User: What is the target, and where does the nanobody sit?

Target: MLRAKLTPRARGELTRITEWWRAERPSAPELVLDELEAALATLTTAPHLGVAYPRARPGTRRFLLTQTRFHVDYAVRGGDLIVLSIWSSLRRHGPRLG

Starting nanobody: QVQLVESGGGSVQAGGSLRLSCAASGSTSSIRVMGWFRQAPGKEREGVAALFTKYGTTYYANSVKGRFTVSLDNAKNTVYLQMNSLKPEDTALYYCAALNIRLNGGGEADFKNYWGQGTQVTVSA

Here is the predicted structure of the unmutated complex.
């Protein structure tokens, strides 16, 4: 089983996304974090459930959080699943520098 | 401590259907994901379907989308896998898993996963 780790970029994105979500969705304020944690539990045991992302960096896969519509970009390196970025499929933000 | 007991496996001809059950007992309140996995002889175990227990969200491997449905009965702590339009390549030992995560403050996760013993599904041409 893989271990899940977030890059510093992905952690910063998650903080901003969760703060935004709590303000915009007060009836389900933890949904993004809950969905991300469930996705990580799934992907660390079944990393191929994400889609290979051939137009990104080699080895990058993408998993859609279907309720919140955020993408989770990740790669497997050694025994680790590395979350590279988290971003909205509906309100695309440009690439952010780490 | 979570115990998982699968049932519902068996032999069926191609095109047929089976429904697998996975009853969870013990300390189930922290379980975030109930999942189905399968392993054919000589192959790596692969994920088939997952259900996020809090919101009922489901995910499927591409090879089973449209044919398999995962569902949860919260009152019984039981997850089901309805398998329709079965193909010989679906033959495998099917496992239920309870997947749990605890994030620490450093952005790393600790996992506590529980697995059932497996139930055999055999699909003949």
């Amino acid at each position: 089983m893989l271990r899940a780790k977030l890059t510093p970029r992905a952690r910063g994105e998650l903080t901003r996304i969760t703060e935004w979500w709590r303000a915009e969705r007060p009836s389900a304020p933890e949904l993004v974090l809950d969905e991300l944690e469930a996705a990580l539990a799934t992907l660390t045991t079944a990393p191929h459930l994400g889609v290979a992302y051939p137009r990104a960096r080699p080895g990058t896969r993408r998993f859609l959080l279907t309720q919140t519509r955020f993408h989770v970009d990740y790669a497997v390196r050694g025994g680790d699943l590395i979350v590279l970025s988290i971003w909205s499929s509906l309100r695309r933000h440009g690439p952010r520098l780490g | 401590q979570v115990q998982l007991v699968e049932s519902g496996g068996g032999s069926v001809q191609a095109g047929g259907s089976l429904r697998l059950s996975c009853a969870a007992s013990g300390s189930t309140s922290s379980i975030r994901v109930m999942g189905w996995f399968r392993q054919a002889p000589g192959k790596e175990r692969e994920g088939v379907a997952a259900l996020f227990t809090k919101y009922g969200t489901t995910y499927y491997a591409n090879s089973v989308k449209g044919r398999f449905t995962v569902s949860l009965d919260n009152a019984k702590n039981t997850v089901y896998l309805q398998m329709n339009s079965l193909k010989p390549e679906d033959t495998a030992l099917y496992y239920c898993a309870a997947l749990n995560i605890r994030l620490n403050g450093g952005g790393e996760a600790d996992f506590k996963n529980y697995w059932g013993q497996g139930t055999q599904v055999t699909v003949s041409a």

Reply: It is a RelE/ParE family toxin from a Sandaracinus type II toxin-antitoxin system, possibly just one domain. The site centers on the target's helical stretch from L31 to T45, flanked by its N-terminal strand and a patch around F63 and Q67. Numbering is sequential along each chain, rather than by an antibody scheme.

All structures and binding outcomes here are computed, not measured. Each variant is built on, and compared with, the best design so far.

User: Binder F111, in CDR3, rests against target M1, R3 and T44. Is predicted binding weaker or stronger with F111V?

Reply: Stronger, so this becomes the best design so far. Valine makes no steady contact, so the contacts don't explain the gain.

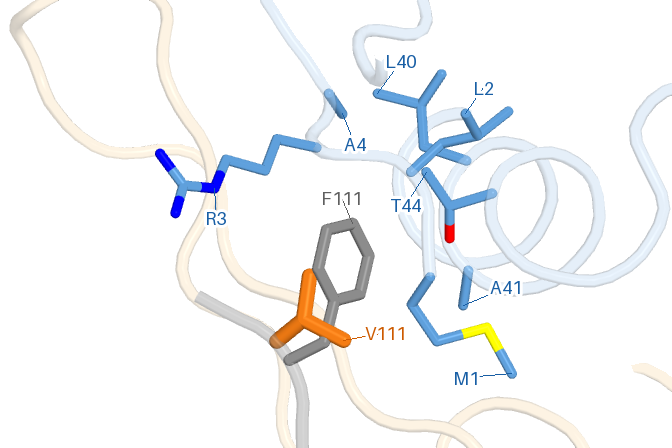
F111V near target M1, R3 and T44, with the old side chain gray, the new one orange and target residues blue. In every panel, a dashed line is a polar contact in that particular model; only those that persist from model to model count as bonds in the text.

User: In CDR1, R32 forms salt bridges with target D34 and E37; in CDR3, L103 meets target L36, E37 and L40. What is the expected outcome of R32V with L103D?

Reply: Probably diminished binding. Valine only grazes the helix and aspartate loses steady contact. Removing a positive charge and adding a negative one plausibly suits this acidic stretch poorly.

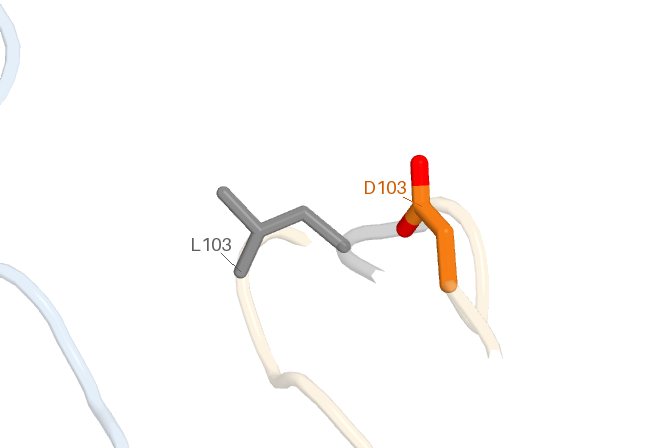
L103D, with the old binder overlaid on the new pose and no target residue near enough to draw.

User: Y55, in CDR2, touches target L31 and Q67 and hydrogen-bonds to D34. I101, in CDR3, covers target E37, L40 and A41. Should I expect Y55I with I101P to leave binding intact, or change it?

Reply: Change it, for the worse, in the prediction. Isoleucine cannot make the D34 hydrogen bond, and proline gives up L40. Either loss could matter.

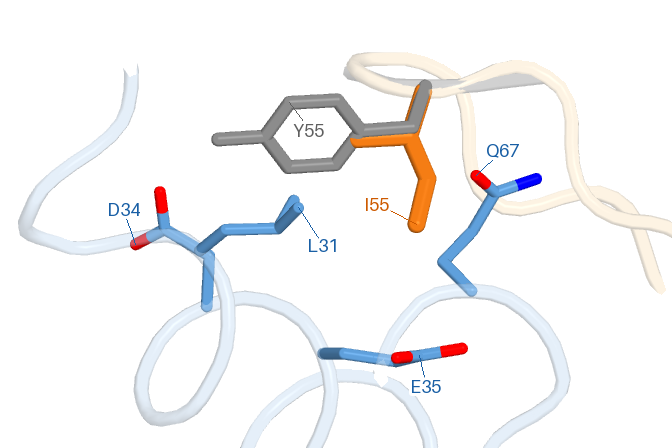
Y55I beside target L31, D34, E35 and Q67.

User: Y59, in CDR2, leans on target F63 and T66 and hydrogen-bonds to the nearby backbone. L99, in CDR3, meets target A41 and T45. Predict which way Y59N with L99S shifts affinity.

Reply: Downward; affinity likely drops sharply. Asparagine keeps only F63, and serine hardly reaches A41. Both smaller, polar residues probably leave nonpolar surface poorly covered.

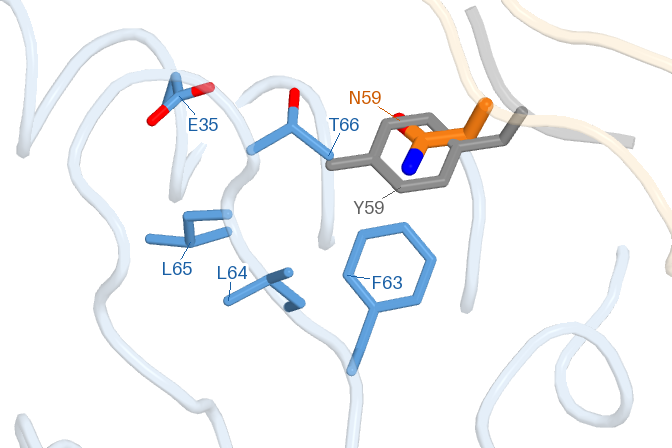
Y59N beside target F63, L64 and T66.

User: Weaker or stronger: Y59I, replacing that same tyrosine, with K112S at a CDR3 position lacking steady contact?

Reply: Stronger in the model, and both swaps carry forward. Isoleucine gives up the backbone hydrogen bonds but nestles against target L49 and F63, while S112 stays out of contact. Nonpolar packing may matter more than those bonds, though the swaps aren't tested separately.

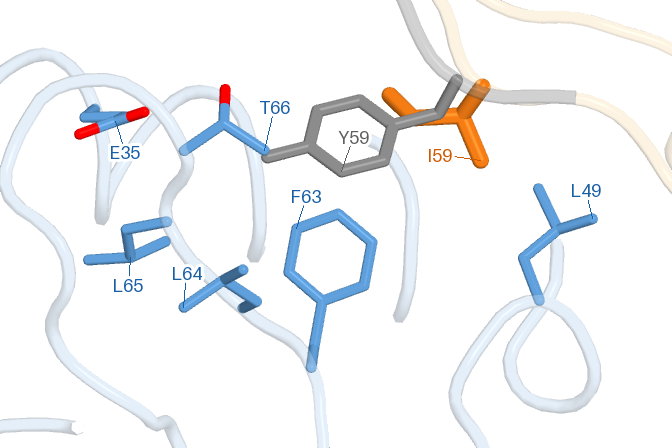
Y59I beside target L49, F63 and T66.

User: T57, in CDR2, now just brushes target E35, T66 and Q67, while L99 still meets A41 and T45. What is the expected outcome of T57S with L99W?

Reply: Probably greatly diminished binding. Serine hydrogen-bonds to target T66, and tryptophan keeps leucine's partners while hydrogen-bonding to T45. Those contacts don't explain the drop, although tryptophan may be too bulky here.

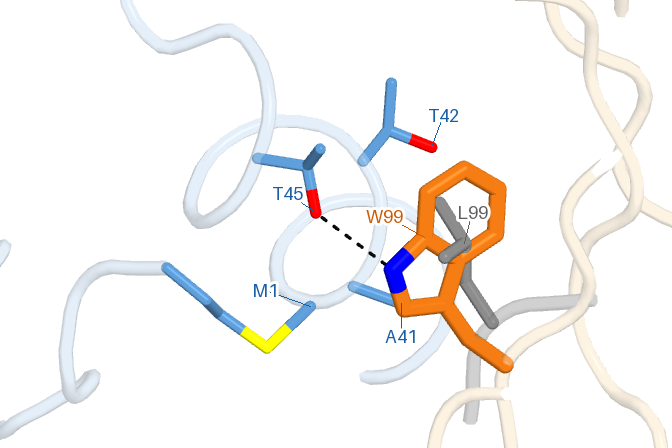
L99W beside target A41, T42 and T45.

User: F52, in CDR2, lies against target A38, A39 and F63, and V111 now touches target M1. Should I expect F52H with V111S to change binding?

Reply: Yes, the predicted change is for the worse. Serine still touches M1, but histidine retains only A38. Alanines leave a shallow nonpolar surface that a phenyl ring probably covers better than a smaller, polar ring.

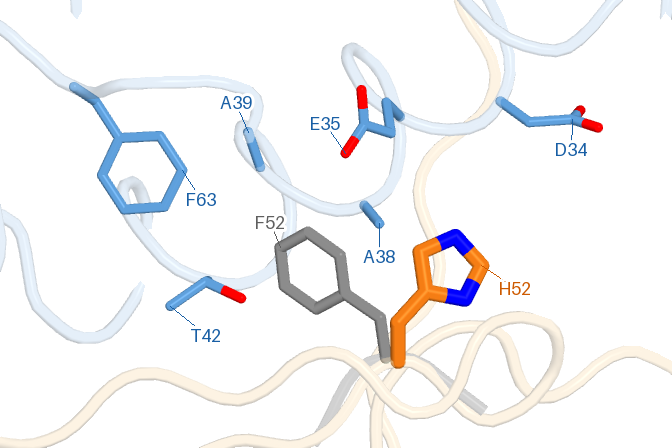
F52H beside target A38, A39 and F63.

User: In CDR3, N100 skims target A41 and E108 currently has no steady partner. Predict the direction for N100Y with E108M.

Reply: Downward; affinity likely drops. Tyrosine finds no lasting contact, while methionine reaches target K5. Losing a negative charge near that lysine might hurt, but the contacts give no clear cause.

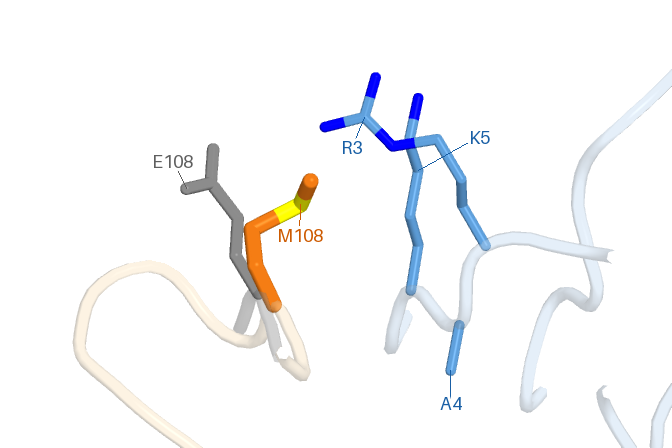
E108M beside target R3, A4 and K5.

User: Y55 still contacts target L31, D34 and Q67, and I101 sits against target L40 and A41. Weaker or stronger with Y55E and I101L?

Reply: Stronger, as predicted, making this the best design so far. Glutamate keeps only Q67, while leucine spans E37, L40 and A41. Binder R32 also trades its salt bridge with target E37 for a hydrogen bond to the D34 backbone. Leucine may fit the helix better, but neither swap can take sole credit.

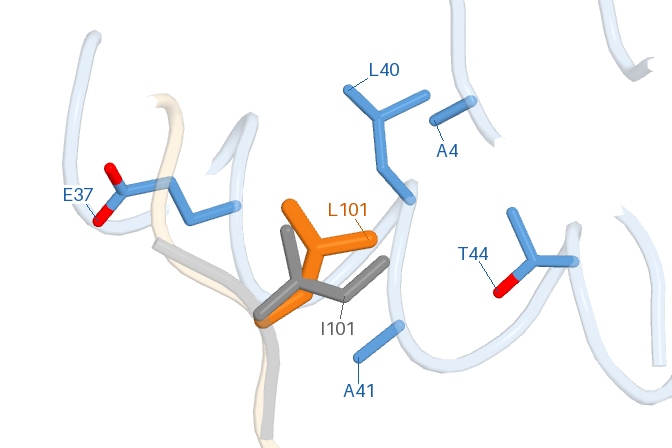
I101L beside target E37, L40 and A41.

User: V33, in CDR1, touches target A38, and E55 touches target Q67. What is the expected outcome of V33L with E55I?

Reply: Probably much diminished binding, with no reliable pose from which to read contacts. An earlier variant with I55 still docks, so crowding by L33 is a suspect, though only a tentative one.

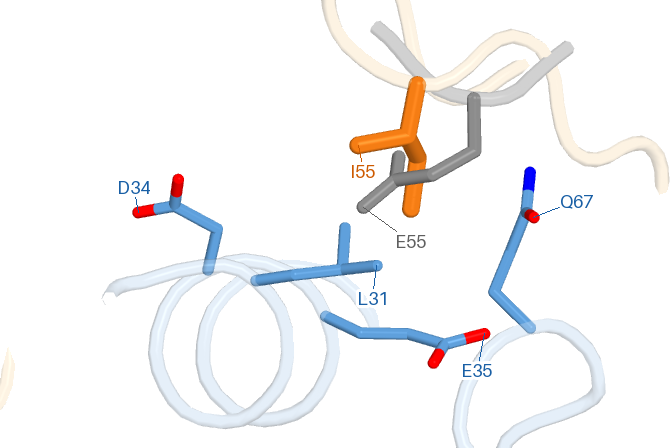
E55I with target L31, D34, E35 and Q67.

User: V111 contacts target M1. Should I expect V111M to leave binding intact?

Reply: Yes, predicted binding is about the same, so valine stays. Methionine also reaches target T44, but extra contact at this edge seems to add little.

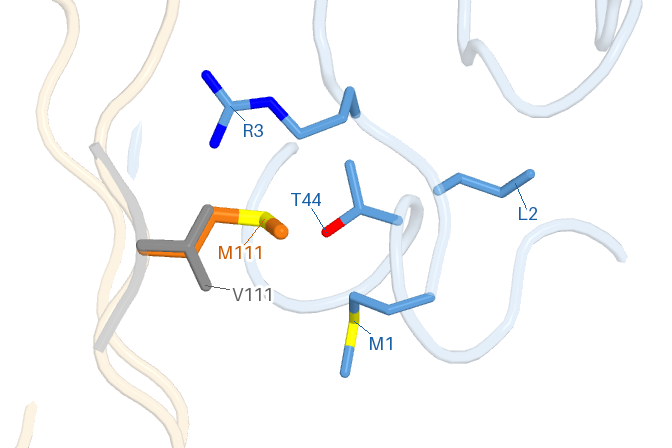
V111M beside target M1 and T44.

User: F52 covers target A38, A39 and F63, and L99 touches target A41. Predict the direction for F52D with L99S.

Reply: Downward; affinity likely falls steeply. Aspartate scarcely reaches A38, and serine hydrogen-bonds to the A41 backbone. That bond probably cannot repay the lost nonpolar packing, and aspartate brings negative charge near target E35.

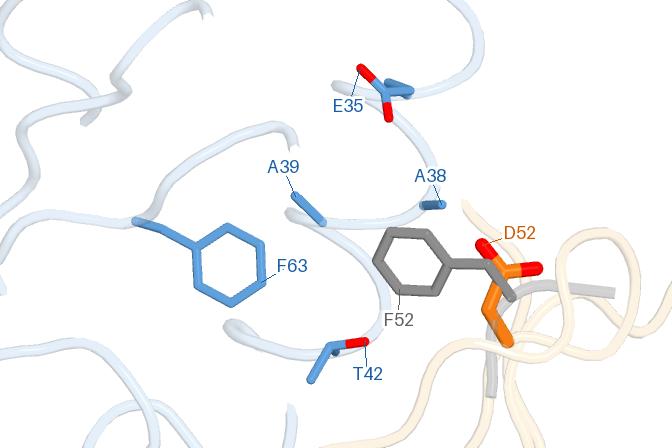
F52D beside target E35, A38, A39 and F63.

User: E55 rests against target Q67, and N100 grazes target A41. Weaker or stronger with E55Y and N100L?

Reply: Weaker, by prediction. Tyrosine regains target L31 and the D34 hydrogen bond, and binder R32 recovers its E37 salt bridge, while L100 has no steady partner. Restored contacts evidently don't guarantee a gain. Both variants replacing N100 fare worse, so it may support the loop's shape, but each includes another swap.

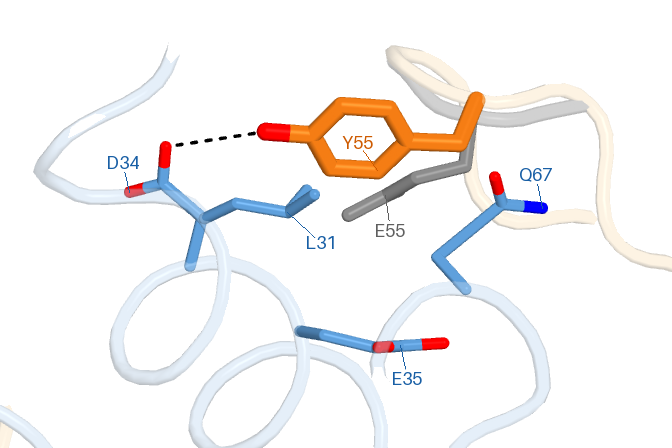
E55Y beside target L31, D34 and Q67.

User: L103 lies along target L36, E37 and L40, with a backbone hydrogen bond to E37. N113, in CDR3, brushes target M1 and T45. What is the expected outcome of L103V with N113R?

Reply: Probably unchanged binding, so neither is kept. Valine retains only the backbone bond, while arginine touches M1 and hydrogen-bonds to T44, T45 and the target's L2 backbone. The loss and gain may cancel.

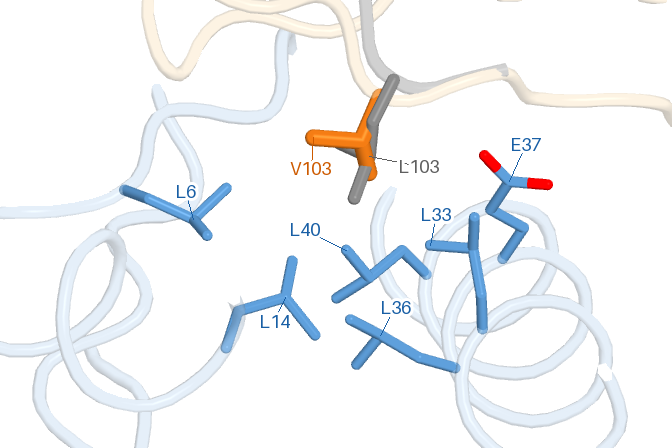
L103V beside target L36, E37 and L40.

User: The backbone of G106, in CDR3, hydrogen-bonds to target R11. Should I expect G106D to leave binding intact, or change it?

Reply: Leave it intact, according to the model, and glycine stays. Despite its opposite charge, aspartate only skims R11 and forms no salt bridge. The lost hydrogen bond seems dispensable.

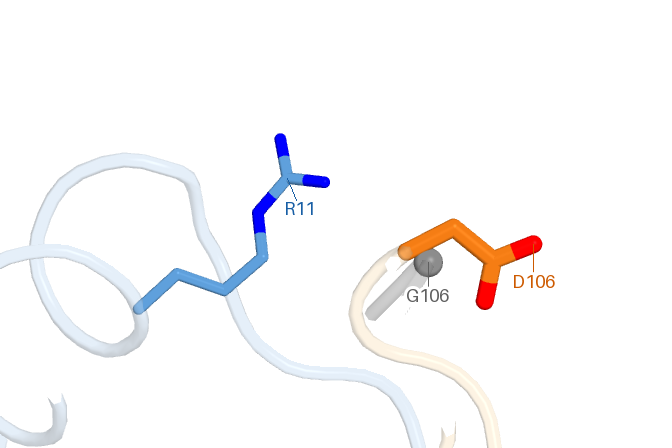
G106D beside target R11.

User: Its neighbor G105 makes only glancing contact with target R11. Predict the direction for G105I.

Reply: Neither direction; affinity is likely unchanged, and the swap is dropped. Isoleucine finds no stable partner, and binder G107 loses its backbone bond to target L6. This part of the loop appears tolerant.

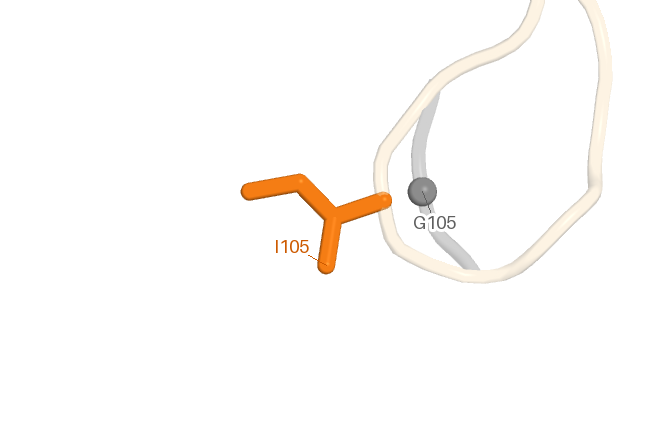
G105I, with no target residue near enough to draw.

User: L101 spans target E37, L40 and A41, and L103 adjoins target L36, E37 and L40. Weaker or stronger with L101E and L103W?

Reply: Far weaker in the prediction. Glutamate hydrogen-bonds to target T44 and the A41 backbone, while tryptophan reaches target L6 and loses L36. The G107 backbone bond also goes. Burying a charge against L40 and A41 is plausibly costly, and the large ring may displace the loop.

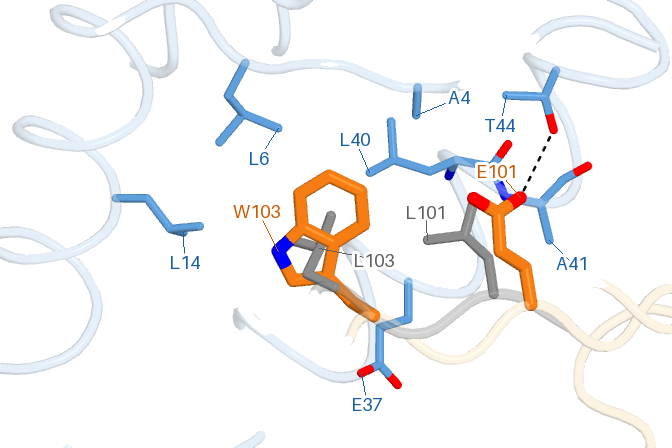
L101E and L103W beside target L6, E37, L40, A41 and T44.

User: F52 meets target A38, A39 and F63, and G106 bonds to target R11. What is the expected outcome of F52L with G106K?

Reply: Probably diminished binding. Leucine holds only A38, and lysine just brushes R11. Every replacement for F52 loses A39 and F63, suggesting that the ring's reach matters, although lysine could also be repelled by R11.

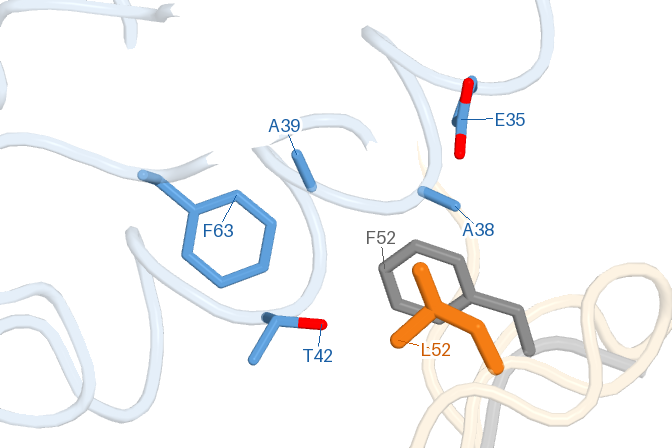
F52L beside target A38, A39 and F63.

User: Which design is best overall?

Reply: The one carrying Y55E, Y59I, I101L, F111V and K112S. It has a confidently modelled interface and is predicted to bind far better than the start.

Final sequence: QVQLVESGGGSVQAGGSLRLSCAASGSTSSIRVMGWFRQAPGKEREGVAALFTKEGTTIYANSVKGRFTVSLDNAKNTVYLQMNSLKPEDTALYYCAALNLRLNGGGEADVSNYWGQGTQVTVSA

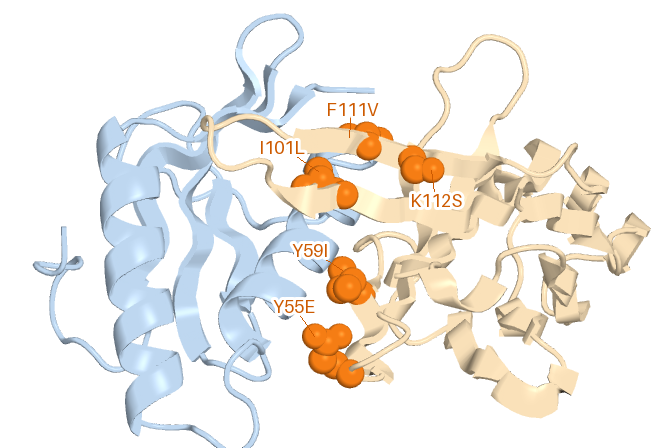
The final complex, with the target pale blue, the binder pale orange and side chains that differ from the start as orange spheres.

User: What does this target want from a binder?

Reply: The predictions favor nonpolar side chains fitted to its helix and the adjoining patch: F52 over target A38, A39 and F63, I59 against L49 and F63, and leucines at 99, 101 and 103 along the face from L36 to A41. They also favor keeping binder R32 and K54 near target D34, and the compact V33 against A38. Glutamate is accommodated at binder position 55, valine or methionine suits 111, and 105 and 106 have some latitude.

Most of the evidence comes from paired swaps, but the predictions argue against polar or charged residues in the nonpolar core, tryptophan at 99 or 103, and giving up close packing merely to add hydrogen bonds.